The target is a DUF4402 domain-containing protein from Azospirillum. Its site consists mainly of a glycine-rich loop, with a few nearby strand and loop residues.

Target sequence: MNAVKAGHFSFNNVASNNTSLEIISPSANIAGAIVRTAVLNLYGAGVVYLITGTSAPGAIGTGTSVLSSHYAPQASGMVIPYSIELPPGKGLWLRPEGTPAGGGIHVTYDLYSA

The starting binder is an antibody Fv: VH: EVQLVESGGGLVQPGGSLRLSCAASGFDILNYEIHWVRQSPGKGLEWVARILPIIDLIRYADSVKGRFTISADTSKNTAYLQMNSLRAEDTAIYYCSRGTDKDDNALDYWGQGTLVTVSS VL: DIQMTQSPILLSASVGDRVTITCRASQDIGNWLAWYQQRTNGSPRLLIYSASKLQSGVPSRFSGSRSGTDFTLTISSLQPEDIADYYCQQSYNDPFTFGAGTKVEIK

Predicted complex (target, then binder):
Amino acid sequence: MNAVKAGHFSFNNVASNNTSLEIISPSANIAGAIVRTAVLNLYGAGVVYLITGTSAPGAIGTGTSVLSSHYAPQASGMVIPYSIELPPGKGLWLRPEGTPAGGGIHVTYDLYSA
Amino acid sequence: EVQLVESGGGLVQPGGSLRLSCAASGFDILNYEIHWVRQSPGKGLEWVARILPIIDLIRYADSVKGRFTISADTSKNTAYLQMNSLRAEDTAIYYCSRGTDKDDNALDYWGQGTLVTVSS
Amino acid sequence: DIQMTQSPILLSASVGDRVTITCRASQDIGNWLAWYQQRTNGSPRLLIYSASKLQSGVPSRFSGSRSGTDFTLTISSLQPEDIADYYCQQSYNDPFTFGAGTKVEIK
Repeated sequence: MNAVKAGHFSFNNVASNNTSLEIISPSANIAGAIVRTAVLNLYGAGVVYLITGTSAPGAIGTGTSVLSSHYAPQASGMVIPYSIELPPGKGLWLRPEGTPAGGGIHVTYDLYSA
Repeated sequence: EVQLVESGGGLVQPGGSLRLSCAASGFDILNYEIHWVRQSPGKGLEWVARILPIIDLIRYADSVKGRFTISADTSKNTAYLQMNSLRAEDTAIYYCSRGTDKDDNALDYWGQGTLVTVSS
Repeated sequence: DIQMTQSPILLSASVGDRVTITCRASQDIGNWLAWYQQRTNGSPRLLIYSASKLQSGVPSRFSGSRSGTDFTLTISSLQPEDIADYYCQQSYNDPFTFGAGTKVEIK
């Protein structure tokens, strides 16, 4: 059993349906980033996506780089049970869809130095 | 070579039904969005519906919700648009198109279109 | 729904002219904007994706740019084969709305 170390940065926020909440900006990720801990929340039925890319995502589609998603018929949360490394220049976003109540996230992460 | 071929258009009375087909080749529709977009004289282009089969993602324009159903048969590499309770304003050329796998969901390939006419 | 306001409706220009077409989004859509060309009796053809990226096989005289919610398609030197209707489309939120179109003709 290995404990997961919390990152030095903490992000805790909510997103409205059909909006992309920025967690890590691409420009802040100069030398790479690692998501240490993450919990995705739905506040009602629907889906919430965790997305990476070089710019803010729009509607989920073929070209969307989805790292994880949580679909549920009612309010619930999902723990991502592993760390996620992001290459330099990649950001991180949360986007709820099909969920009028919206979603939220709790993340800790680190940014590597150049 | 990526191709999309629509079929199933025709003349139908108001309140009637019609099923359009979009036969795809050169890619697996399981992994790509298929969109239906319609074009009527004087109204330009109007997005209708999209499906991404691998994650069961389906979205509709409000003007067709409850009347139209988009679906896919991945074994036949074909998408469908079932149109029920048709109205005069549904008269249009219906295109199917593919969402690109780039950074956005631009529509990189389009079929030739199939004409649907809703008239008494 | 996100409205896409496209202008002008009609553009007449000479061969070799620099031509610009504008779309304005009713809200911030980031770079989730595409431009399409449709020649008479043809299907739409993708020109620009992600606001400014040129689709493979499209001549380099076409370019796209963004300033806030204003998007511009530019044809640096108009050619006879560029006679067509042009449409913008956003893909930020469903429904993926189009602009009303711009007809480009050669005078």

All structures and binding effects here are inferred by computation, not measured. H: and L: mark the binder's heavy and light chains, each numbered sequentially, and residues without a prefix are the target's.

At the start, the light chain meets the loop from A56 to A59, and the heavy chain covers I60 to T62. On the strands, R95 hydrogen-bonds to CDR-L3 and E97 forms a salt bridge with H:R59. Each trial mutates the incumbent, the best design so far.

The first trial is H:I54K in CDR-H2, where the isoleucine has no lasting contact with the target. For this binder, predicted association is favored over the starting design, and the mutation is kept. The lysine only grazes T62, so the gain may come from placing a polar side chain at the edge of the interface.

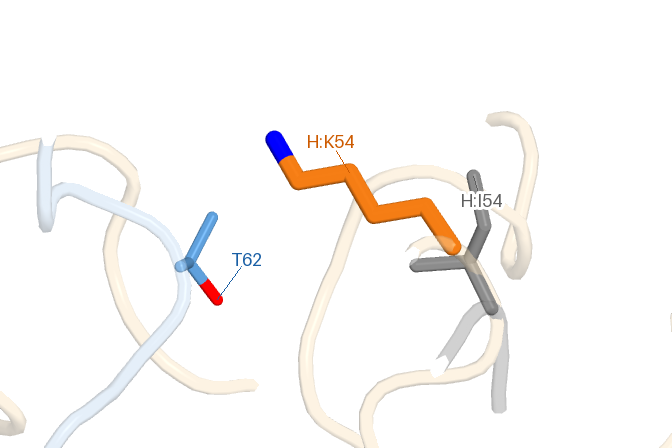
H:I54K beside T62, with the old side chain gray, the new one orange and the target blue. Each close-up shows one of several predicted models, with close polar atoms joined by dashes; the description keeps to bonds found in a majority of the models.

Next is L:Y92E in CDR-L3. The tyrosine rests on G58, and its backbone hydrogen-bonds to R95 and the A59 backbone. The variant is predicted to bind less tightly than the incumbent. Glutamate keeps both bonds and adds a salt bridge to R95, but gives up the G58 packing. L:N93 switches from R95 to N18, and H:Y32 and H:L52 lose their packing as H:D103 meets G63. The losses apparently outweigh the new charge pair.

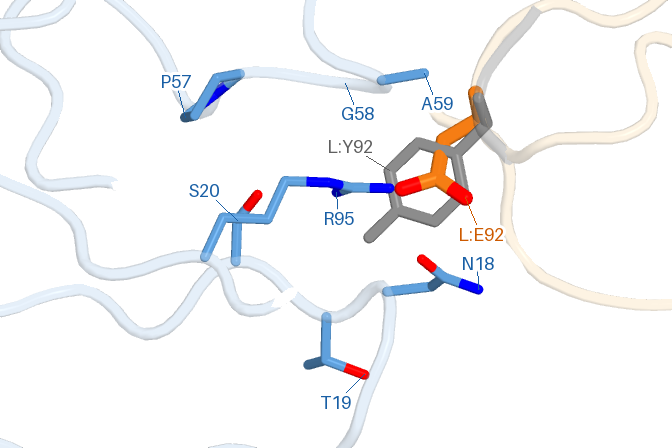
L:Y92E with N18, G58, A59 and R95.

H:L57Q replaces a CDR-H2 leucine lying against I60. In the model, this binder underperforms the incumbent. Glutamine still lies against I60, but its polar amide is probably a poorer partner for that hydrocarbon side chain.

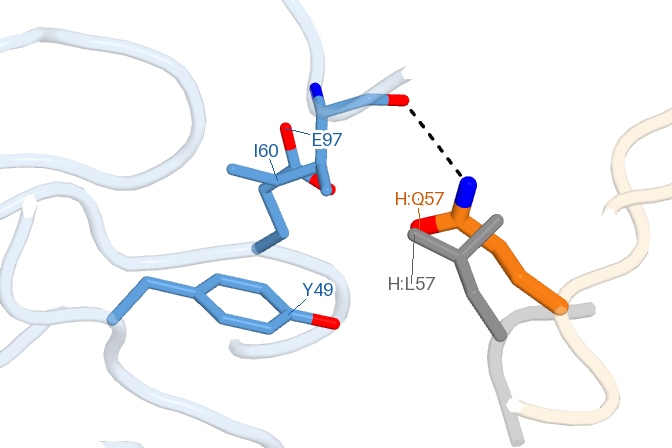
H:L57Q with Y49, I60 and E97.

H:D101Y changes a CDR-H3 aspartate that brushes T62 and G63. Predicted association is strongly disfavored relative to the incumbent. The variant cannot be placed reliably on the target, so we can only guess whether the ring's bulk or the lost charge is responsible.

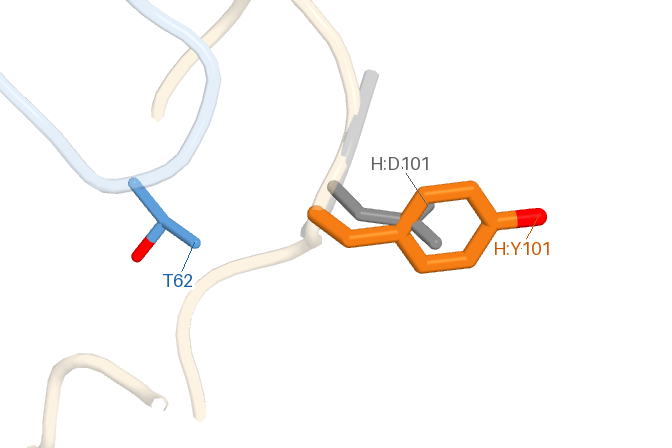
H:D101Y beside T62.

H:N105I, also in CDR-H3, removes an asparagine that hydrogen-bonds to the A59 backbone. The variant is expected to bind about as tightly as the incumbent and is not adopted. Isoleucine merely skims A59, I60 and G61, while H:Y32 and H:E33 lose contacts with the loop. The contacts do not explain why this costs so little.

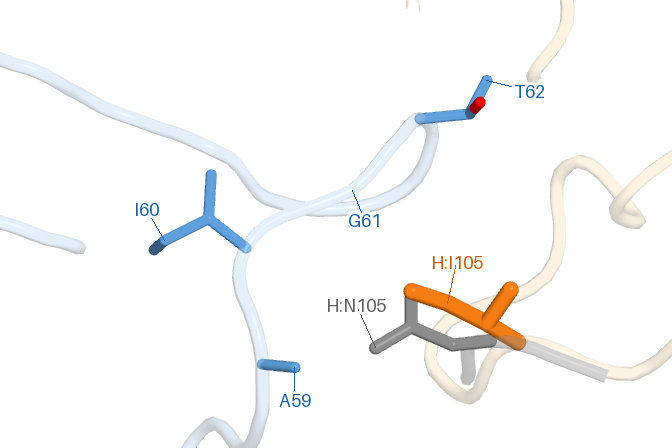
H:N105I with the loop from A59 to T62.

H:G99L adds a side chain to a CDR-H3 glycine that lightly touches T62. The modelled binder falls far short of the incumbent. No dependable binding orientation emerges. Leucine may crowd the target loop, or CDR-H3 may need glycine's backbone freedom.

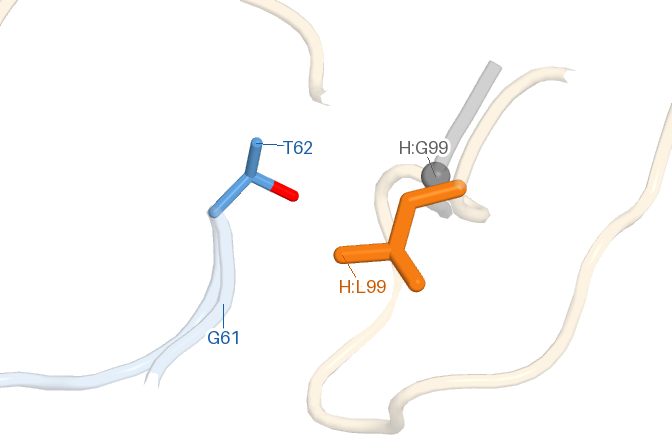
H:G99L with G61 and T62.

H:R50V replaces the CDR-H2 arginine that hydrogen-bonds to the I60 backbone. Computed association is heavily disfavored relative to the incumbent. The resulting complex is too uncertain to interpret, though a valine side chain clearly cannot supply that bond.

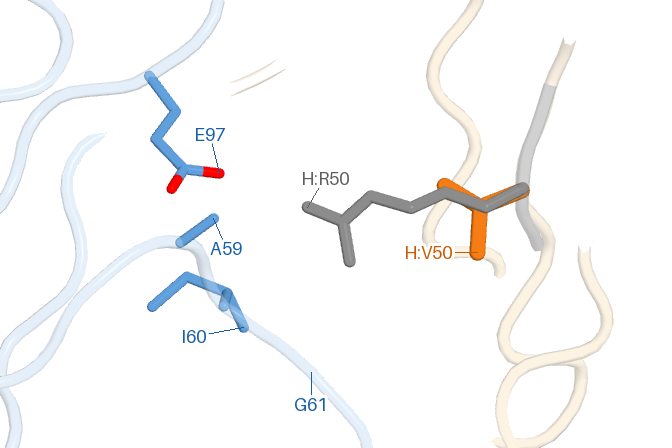
H:R50V laid onto the earlier design's pose, with A59, I60, G61 and E97.

H:R50G removes the same arginine, the partner of the I60 backbone. This variant is predicted to bind less tightly than the incumbent. Glycine makes no lasting contact and H:L52 loses its packing against G61, but H:R59 now bonds to the I60 backbone. That stand-in may explain why the loss is milder than with valine.

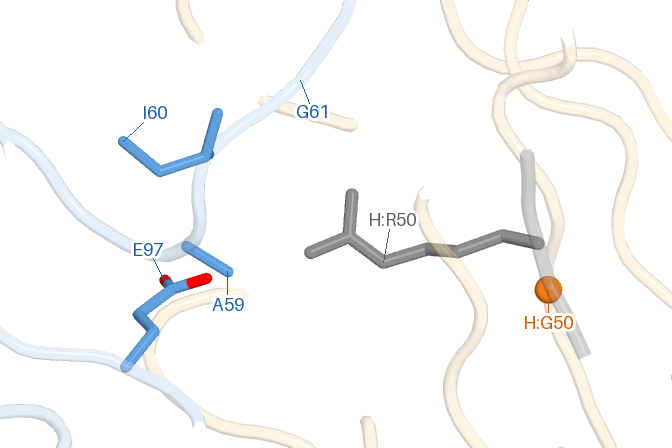
H:R50G with A59, I60, G61 and E97.

L:D94I replaces a CDR-L3 aspartate that sits near the similarly charged E97. The binder is predicted to underperform the incumbent. Isoleucine finds no stable partner, and H:Y32 loses its T62 packing while H:D103 gains contacts with G63 and T64. Removing an apparent repulsion is not enough, perhaps because aspartate helps shape CDR-L3.

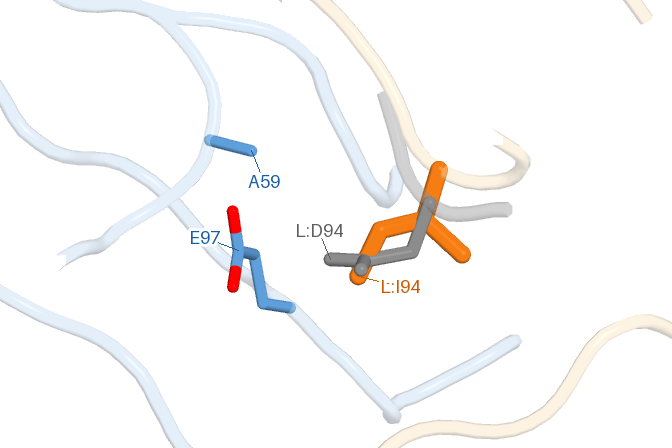
L:D94I with A59 and E97.

H:L52H changes the CDR-H2 leucine that covers G61. Modelled association is disfavored relative to the incumbent. Histidine only grazes G61 and T62, although H:D103 gains packing against G63. A glycine leaves its backbone exposed, and leucine probably fits that surface better than a polar ring does.

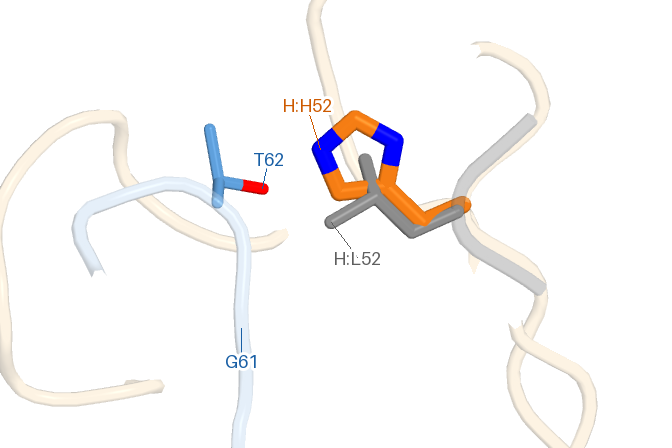
H:L52H with G61 and T62.

L:Y92R returns to the tyrosine that rests on G58 and bonds through its backbone to A59 and R95. The variant is predicted to bind about as tightly as the incumbent, which stays in place. Arginine keeps the A59 bond, loses the other two contacts and brings positive charge near R95. Its new bond to the P57 backbone, and one from the H:G99 backbone to T62, may compensate. Notice that charge alone would have favored glutamate here.

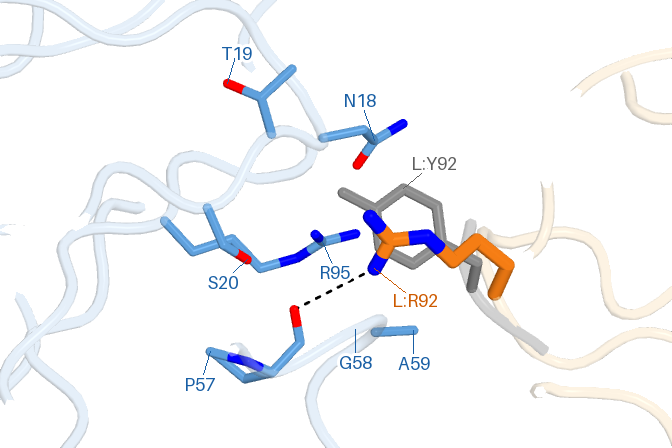
L:Y92R with P57, G58, A59 and R95.

H:T100S removes a methyl group from a CDR-H3 threonine in light contact with T62 and G63. In the model, the binder outperforms the incumbent, and the mutation is carried forward. Serine touches the target just as lightly, but H:E33 gains a hydrogen bond to T62 and H:D103 settles against G63. The benefit is probably indirect, with the smaller residue letting its neighbors seat better.

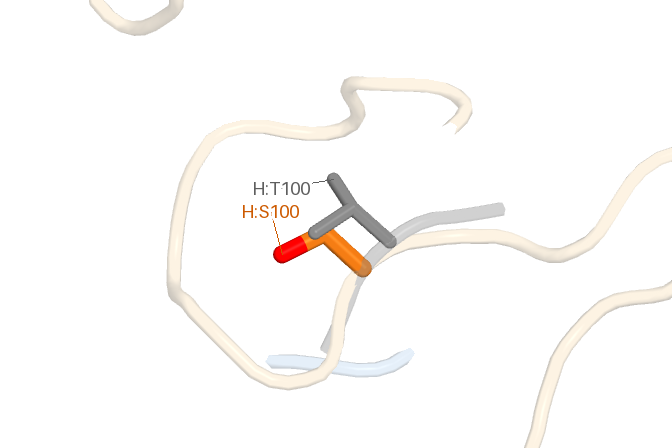
H:T100S, with no target residue near enough to be drawn.

H:E33D shortens a CDR-H1 glutamate that lies against G61 and T62 and hydrogen-bonds to T62 through both backbone and side chain. Predicted association is favored over the incumbent, so this mutation is kept too. Of those contacts, aspartate retains only the bond from its own backbone. Its contacts do not explain the gain, though a shorter acid may fit with less strain.

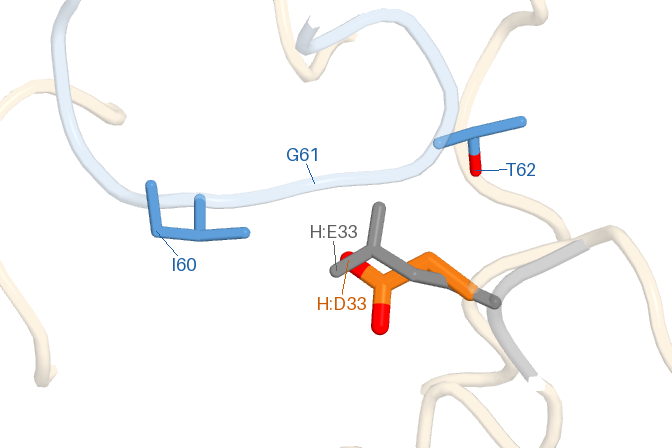
H:E33D with I60, G61 and T62.

H:D33T replaces that aspartate, whose backbone bonds to T62. The variant is expected to bind less tightly than the incumbent. Threonine keeps the bond and adds side-chain hydrogen bonds to T62. As with glutamate, extra bonds do not make a better design, and here the lost charge or the branched shape may be the cost.

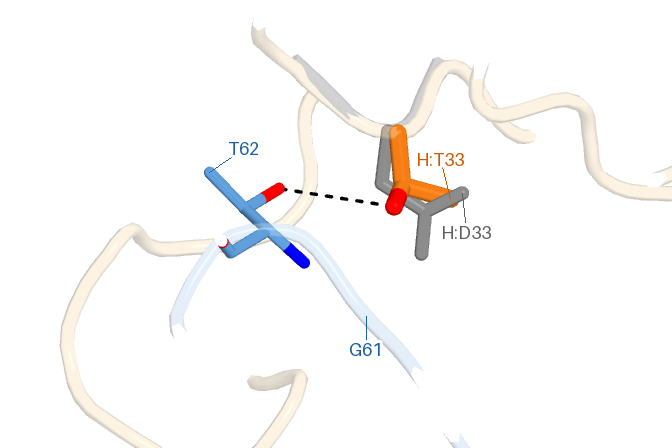
H:D33T with G61 and T62.

H:D33N exchanges the same aspartate beside T62 for its neutral amide. The modelled binder underperforms the incumbent. The backbone bond to T62 survives, but H:D103 loses its packing against G63. Taken together, the variants suggest that this position prefers both short length and negative charge.

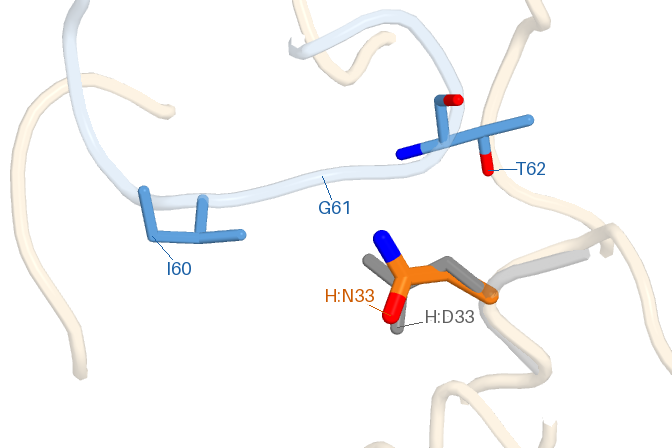
H:D33N with I60, G61 and T62.

The best design overall is H:I54K/H:T100S/H:E33D. It is predicted to bind far better than the start, and its interface is modelled with confidence.

Final sequence: VH: EVQLVESGGGLVQPGGSLRLSCAASGFDILNYDIHWVRQSPGKGLEWVARILPKIDLIRYADSVKGRFTISADTSKNTAYLQMNSLRAEDTAIYYCSRGSDKDDNALDYWGQGTLVTVSS VL: DIQMTQSPILLSASVGDRVTITCRASQDIGNWLAWYQQRTNGSPRLLIYSASKLQSGVPSRFSGSRSGTDFTLTISSLQPEDIADYYCQQSYNDPFTFGAGTKVEIK

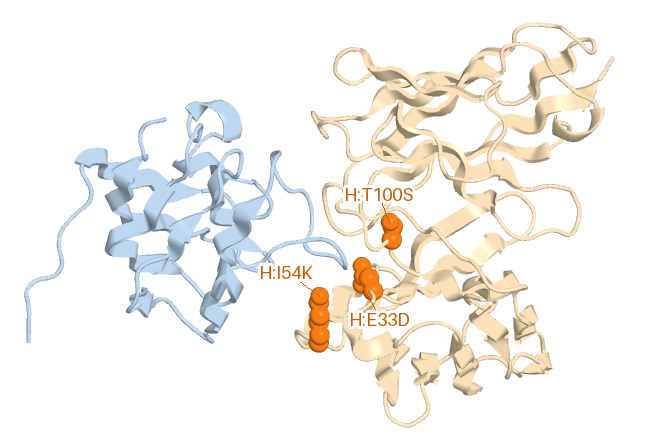
The whole final complex, with the target pale blue, the binder pale orange and the side chains that differ from the start as orange spheres.

The predictions favor a binder that follows the target loop closely, covering its small residues and bonding to its backbone. L:W32, L:Y92 and L:F96 lay aromatic side chains over P57 to A59, while H:Y32 and H:D103 cover T62 and G63. On the strands, H:R59 pairs with E97 and L:N93 bonds to R95. Among the residues tried, the models prefer arginine at H:50 for the I60 backbone, and leucines at H:52 and H:57 for G61 and I60. Around T62 they favor small residues, namely aspartate at H:33, glycine at H:99 and serine at H:100, with lysine at the peripheral H:54. Arginine at L:92 and isoleucine at H:105 are tolerated without predicted gain.

The predictions argue against bulky replacements at H:99 and H:101, loss of H:R50, and polar substitutes for the two leucines. They also disfavor glutamate at L:92 and isoleucine at L:94, even though the nearby target charges make both look attractive.